# A minibinder against a helical patch on a Microvirga cytochrome

The surface this binder covers is mostly one face of a helix, where alanines surround a leucine and a glutamate lies toward one end, with an acidic loop nearby. It belongs to a methanol metabolism-related C-type cytochrome from Microvirga.

Target sequence: MLIACWVTFQAAAQAVRDEDGRYYAENGEPTYHIAQGGQVDWYTFNGYRRYHAACHMCHGPSGEGSMIAPPLLAPLKAMDYAGFQDIVIHGLRTVGPAQQRVMRAMGEDQNVVCNLPDIFVYLKARADGALGQLRPDNHQPKPAAAALNEAACREASRPRR

Starting minibinder, 71 residues: NEVEAYINTFKSIADKGIRPTAEIRKVIEEEKKKMSKEERAEIVAALKRHAKKRTGKKREILEEYIAILSQ

From the binder's first helix, Glu2 and Tyr6 lie against target Ala144, while Thr9, Phe10 and Ile13 gather around target Leu148. Binder Asn8 hydrogen-bonds to target Glu19 in the acidic loop. The binder's connecting loop brings Ile18 and Thr21 to target Glu155, and its second helix lays Ile24 and Val27 over target Ala151.

Every structure and binding effect described here is computed, not measured. Each candidate carries one substitution in the template, meaning the best design so far.

## Candidate 1: p.Ile13Val

Of the two, the template and the p.Ile13Val variant, the better predicted binder is the template. Binder Ile13, in the first helix, rests against target Leu148 and Ala152. With valine, the binder cannot be placed reliably. Valine keeps the branching but is a carbon shorter, so it may fail to reach across this shallow surface.

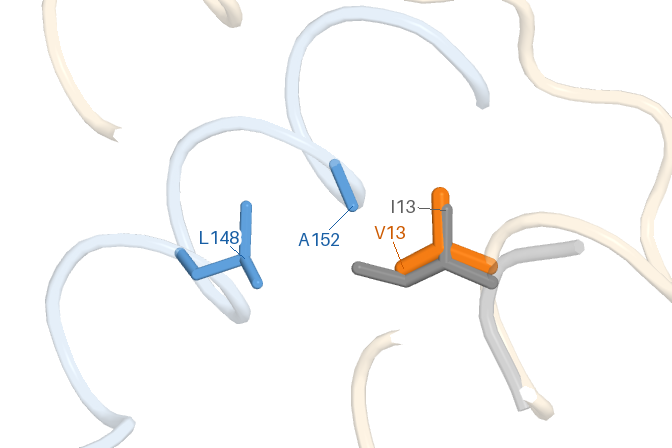
The p.Ile13Val substitution, with the old side chain in gray, the new one in orange, and target Leu148 and Ala152 in blue. Throughout, dashed lines are the polar contacts of just the one model drawn; the description keeps to bonds found in a majority of the models.

## Candidate 2: p.Ile18Lys

Let's talk about p.Ile18Lys. It is predicted to hurt binding badly. From the binder's loop, Ile18 covers target Ala152 and Glu155, whereas the lysine variant has no dependable docking position. One might expect lysine to pair with that glutamate, but losing a compact hydrophobic side chain probably costs more than the charge could return.

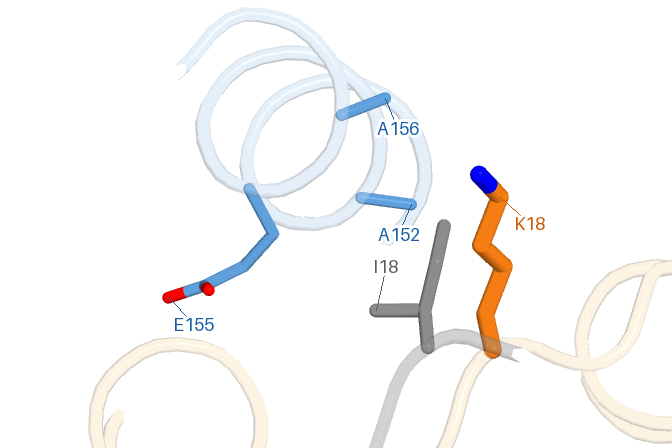
The p.Ile18Lys substitution beside target Ala152, Glu155 and Ala156.

## Candidate 3: p.Phe10Leu

The p.Phe10Leu variant is a weaker predicted binder than the template. Leucine still meets target Leu148 from the first helix, as phenylalanine does, and binder Glu2 gains a hydrogen bond to the backbone of target Ala144. However, binder Ile24 loses target Glu155, and binder Val27 loses target Ala151. The larger ring may help position the second helix.

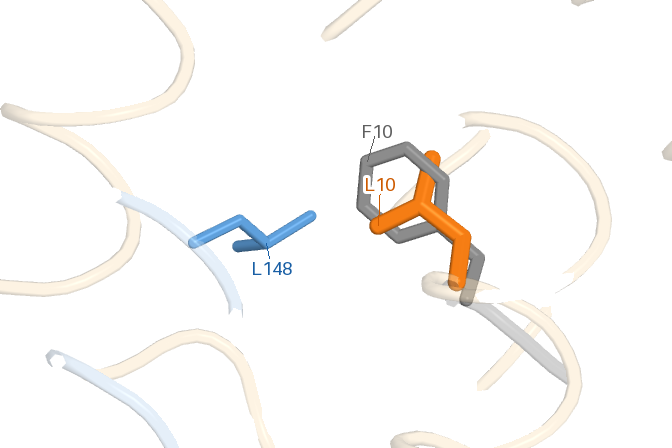
The p.Phe10Leu substitution beside target Leu148.

## Candidate 4: p.Thr9Tyr

Between the template and p.Thr9Tyr, the prediction favors the template by a wide margin. Binder Thr9 sits against target Ala145 and Leu148, and with tyrosine no clear arrangement of the complex emerges. The helices probably approach too closely here to admit an aromatic ring.

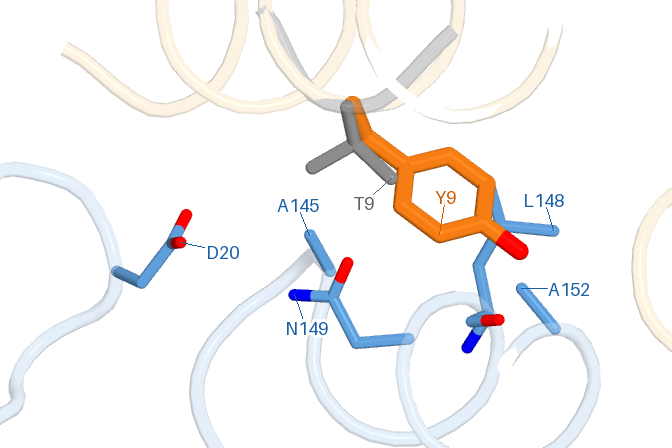
The p.Thr9Tyr variant laid onto the template's pose, with target Asp20, Ala145, Leu148, Asn149 and Ala152.

## Candidate 5: p.Thr9Asn

Consider p.Thr9Asn at the same position. It sharply reduces predicted binding. The binder's placement becomes uncertain, so we cannot say what replaces threonine's contacts with target Ala145 and Leu148. Asparagine is only a little larger, but its amide may be hard to bury without suitable hydrogen-bond partners.

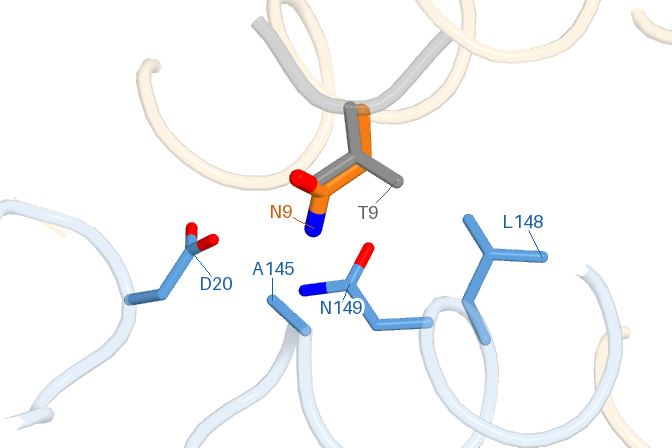
The p.Thr9Asn substitution among target Asp20, Ala145, Leu148 and Asn149.

## Candidate 6: p.Ile13Tyr

The p.Ile13Tyr variant is expected to bind far more weakly than the template. Isoleucine's fit against target Leu148 and Ala152 gives way to a poorly defined complex. A long, rigid ring with a polar tip plausibly overfills a space suited to an aliphatic side chain.

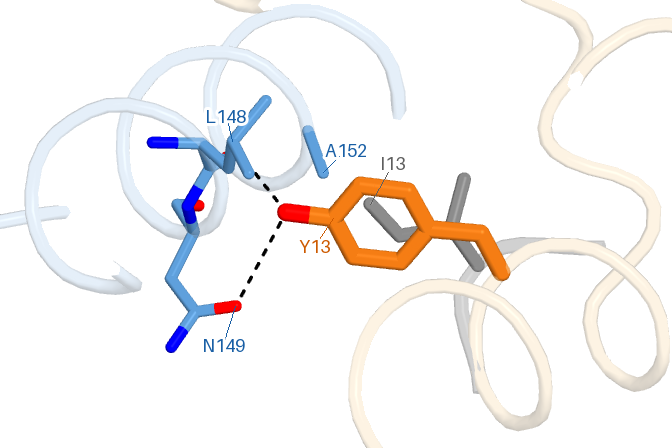
The p.Ile13Tyr substitution with target Leu148, Asn149 and Ala152.

## Candidate 7: p.Ile18Leu

Of the template and p.Ile18Leu, the template is computed to bind better. Isoleucine contacts target Ala152 and Glu155, while the leucine variant cannot be positioned with confidence. These side chains are isomers that branch at different carbons, which suggests that shape matters in this binder loop as well as hydrophobicity.

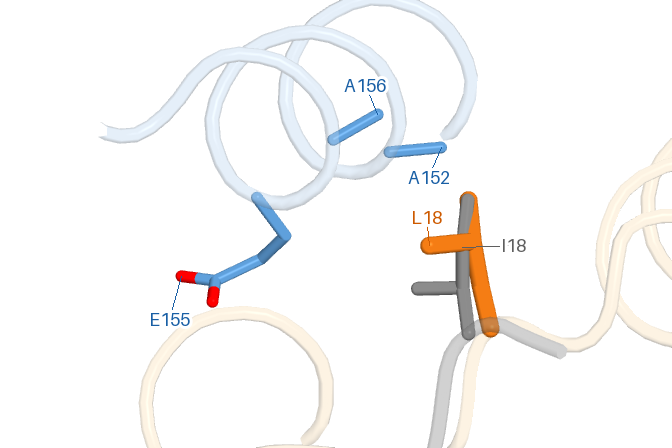
The p.Ile18Leu substitution near target Ala152, Glu155 and Ala156.

## Candidate 8: p.Ile13Leu

Now take p.Ile13Leu. It lowers predicted binding, and the starting design remains the template. No trustworthy geometry replaces isoleucine's packing against target Leu148 and Ala152. Together with valine and tyrosine, leucine suggests that binder position 13 is sensitive to both size and branching.

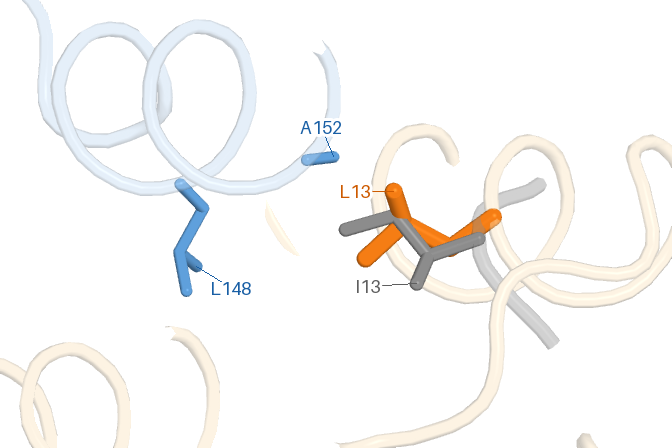
The p.Ile13Leu substitution beside target Leu148 and Ala152.

## Candidate 9: p.Asn8Arg

The p.Asn8Arg variant is a stronger predicted binder than the template. In the binder's first helix, asparagine hydrogen-bonds to target Glu19. Arginine instead lies along that glutamate and forms a salt bridge with target Asp20. Its length and positive charge appear to suit the acidic loop, and this variant becomes the template.

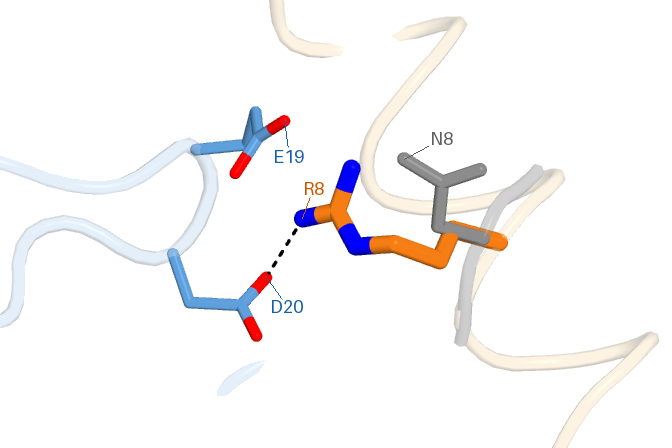
The p.Asn8Arg substitution with target Glu19 and Asp20.

## Candidate 10: p.Glu31Lys

Between the new template and p.Glu31Lys, the template is by far the better predicted binder. In that template, Glu31 of the binder's second helix touches target Leu148. With lysine, the binding mode is unresolved. Reversing the charge might disturb the binder's own electrostatics, but a contact with leucine does not explain so large a loss.

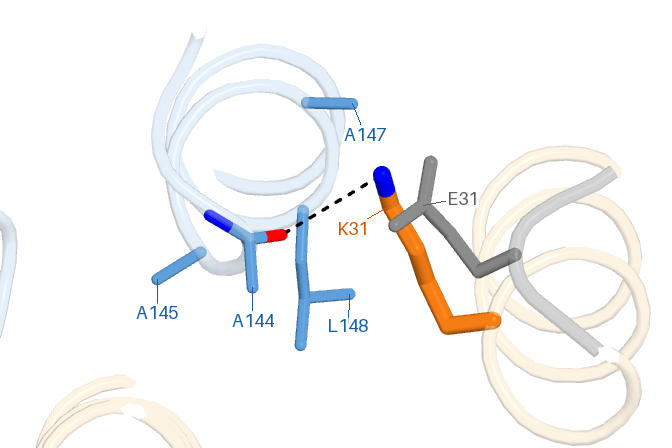
The p.Glu31Lys substitution near target Ala144, Ala145, Ala147 and Leu148.

## Candidate 11: p.Phe10Leu

Let's return to p.Phe10Leu, now alongside binder Arg8. It is predicted to weaken binding greatly. Either side chain contacts target Leu148, which gains binder Thr9 as a partner but loses binder Glu31. Binder Ala5 also reaches target Glu19, and binder Glu2 hydrogen-bonds to the backbone of target Ala144. These additions apparently cannot replace the ring, though the contacts leave the size of the drop unexplained.

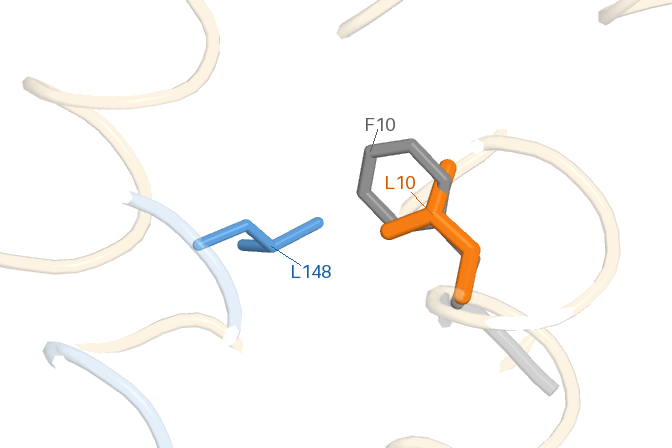
The p.Phe10Leu substitution next to target Leu148.

## Candidate 12: p.Tyr6Gln

The p.Tyr6Gln variant is modelled as a much weaker binder than the template. Tyr6, in the binder's first helix, spreads over target Ala144, Ala145 and Leu148, whereas the glutamine variant finds no convincing placement. A flexible polar chain is probably a poor cover for this nonpolar patch.

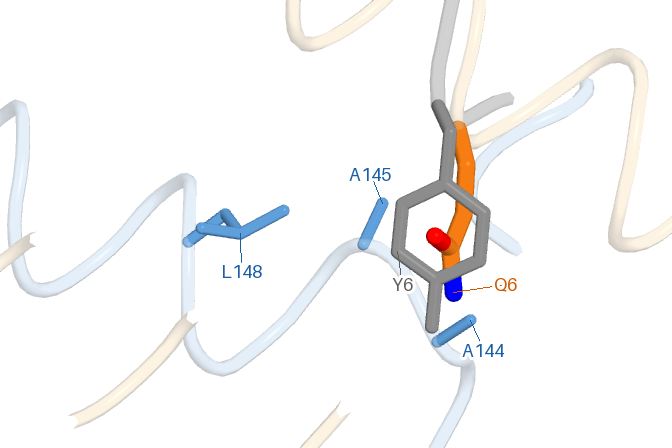
The p.Tyr6Gln substitution with target Ala144, Ala145 and Leu148.

## Candidate 13: p.Thr9Ala

Of the template and p.Thr9Ala, the better predicted binder is the variant. Threonine rests on target Ala145 in this template, while alanine only grazes target Ala145, Leu148 and Asn149.

The gains lie elsewhere. Binder Ala5 meets target Ala144, binder Ile18 extends to target Ala156, and binder Glu23 forms a salt bridge with target Arg154, although binder Tyr6 and Glu31 leave target Leu148. A small, helix-favoring residue may let the whole binder settle better, which would also fit the losses with tyrosine and asparagine. The template now carries both Arg8 and Ala9.

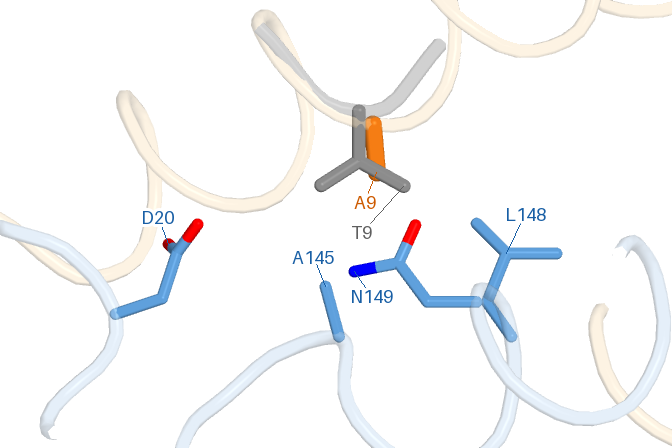
The p.Thr9Ala substitution among target Asp20, Ala145, Leu148 and Asn149.

## Candidate 14: p.Tyr6Met

Let's look at p.Tyr6Met. It hurts predicted binding. Methionine keeps tyrosine's contacts with target Ala144 and Ala145, but binder Ala5 parts from target Ala144 and binder Val27 from target Ala151. Read alongside glutamine, this suggests that a hydrophobic chain does part of the job, while the rigid ring better supports the surrounding interface.

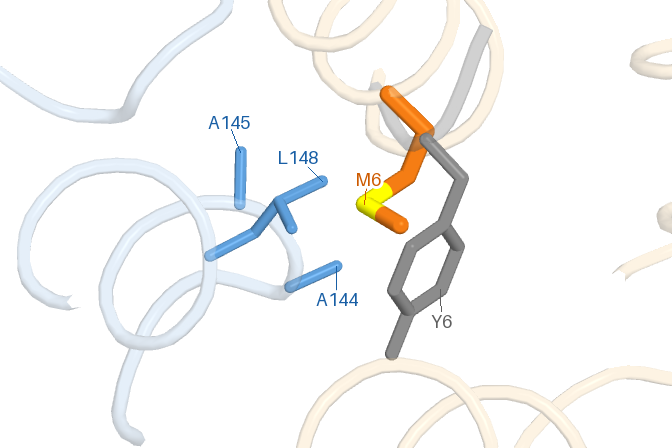
The p.Tyr6Met substitution beside target Ala144, Ala145 and Leu148.

## Candidate 15: p.Ile18Arg

The p.Ile18Arg variant is predicted to bind far less well than the template. Binder Ile18 now covers target Ala152, Glu155 and Ala156. Arginine merely brushes the alanines and makes no salt bridge to the glutamate, and binder Ala5 loses target Ala144. As with lysine, a long cationic chain seems a poor exchange for close nonpolar packing.

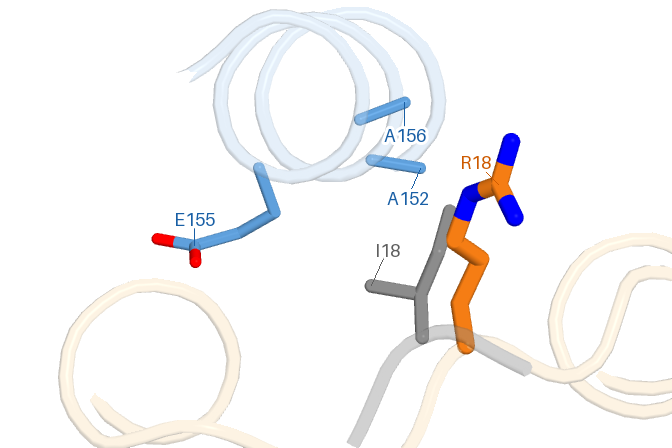
The p.Ile18Arg substitution with target Ala152, Glu155 and Ala156.

## Candidate 16: p.Ile18Glu

Between the template and p.Ile18Glu, computed binding favors the template. Of isoleucine's partners, glutamate keeps only target Ala156. Binder Thr21 gains a hydrogen bond to target Glu155, and binder Glu23 contacts that same residue while giving up its salt bridge to target Arg154. Binder Val27 also loses target Leu148. The rearrangement apparently fails to repay the lost packing.

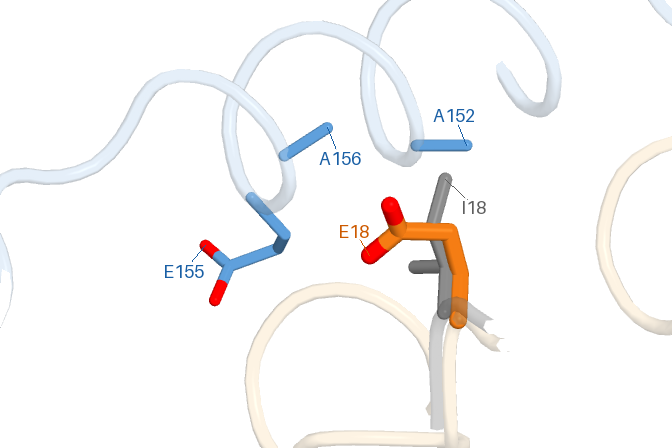
The p.Ile18Glu substitution near target Ala152, Glu155 and Ala156.

## Candidate 17: p.Arg8Asp

Consider p.Arg8Asp. It is expected to weaken binding. In this template, binder Arg8 lies against target Glu19, hydrogen-bonds to its backbone, and forms salt bridges with both it and target Asp20. Aspartate makes no lasting contact, presumably being too short and repelled by the loop. Binder Ala5 also loses target Ala144, and binder Glu23 its bridge to target Arg154.

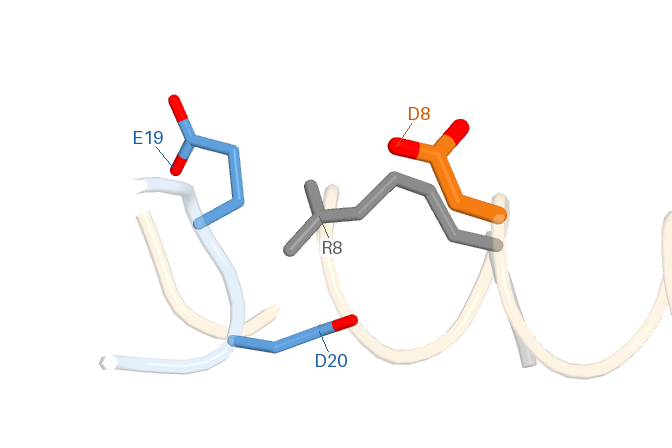
The p.Arg8Asp substitution beside target Glu19 and Asp20.

## Candidate 18: p.Ala9Trp

The p.Ala9Trp variant is a far weaker predicted binder than the template. Alanine sits lightly against target Ala145, Leu148 and Asn149, and tryptophan leaves the binder without a reliable position. As with tyrosine here, the likely cause is bulk that holds the helices apart.

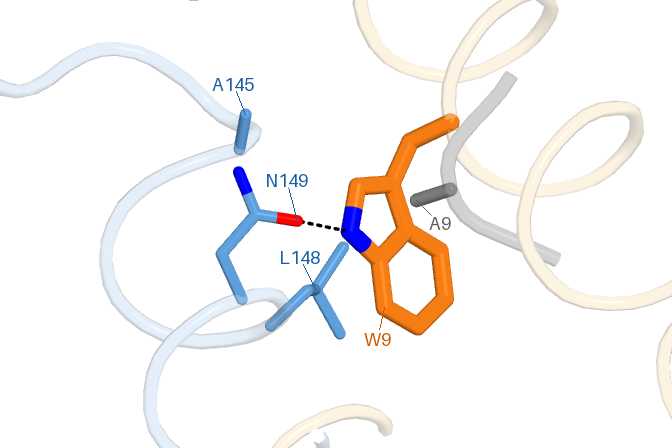
The p.Ala9Trp substitution with target Ala145, Leu148 and Asn149.

## The resulting design

The best design carries p.Asn8Arg and p.Thr9Ala. It is predicted to bind far better than the starting design, and its interface is modelled with confidence.

Final sequence: NEVEAYIRAFKSIADKGIRPTAEIRKVIEEEKKKMSKEERAEIVAALKRHAKKRTGKKREILEEYIAILSQ

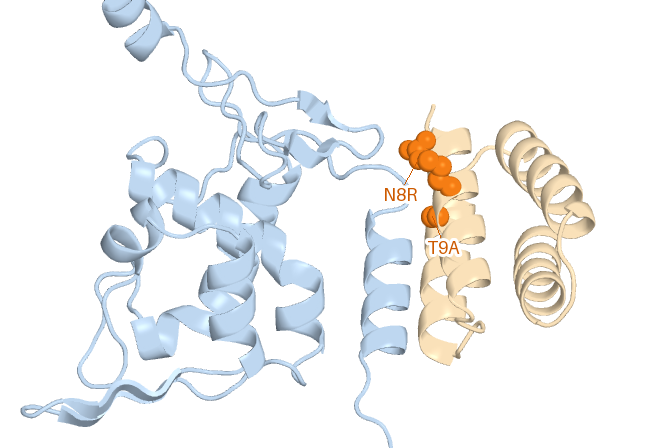
The whole final complex, with the target in pale blue, the binder in pale orange, and the side chains from p.Asn8Arg and p.Thr9Ala as orange spheres.

## What this target wants from a binder

The predictions favor a closely fitted hydrophobic surface around target Leu148, supplied by binder Phe10, Ile13, Val27 and Ile28. On the binder, they prefer aromatic rings at positions 6 and 10, with tyrosine covering target Ala144 and Ala145. They prefer isoleucine at binder positions 13 and 18, over target Ala152, where even leucine falls short. Binder position 9 does best with a small side chain, alanine.

At the edges, the predictions favor complementary charge, above all arginine at binder position 8 facing target Glu19 and Asp20. Binder Glu23 pairs with target Arg154, though its role, like those of binder Ile24, Val27 and Ile28, rests on modelled contacts and is untested by substitution.

The changes they argue against in the binder are bulky rings or asparagine at position 9, aspartate at 8, either charge at 18, lysine at 31, a different size or branching at 13, and loss of the ring at 6 or 10.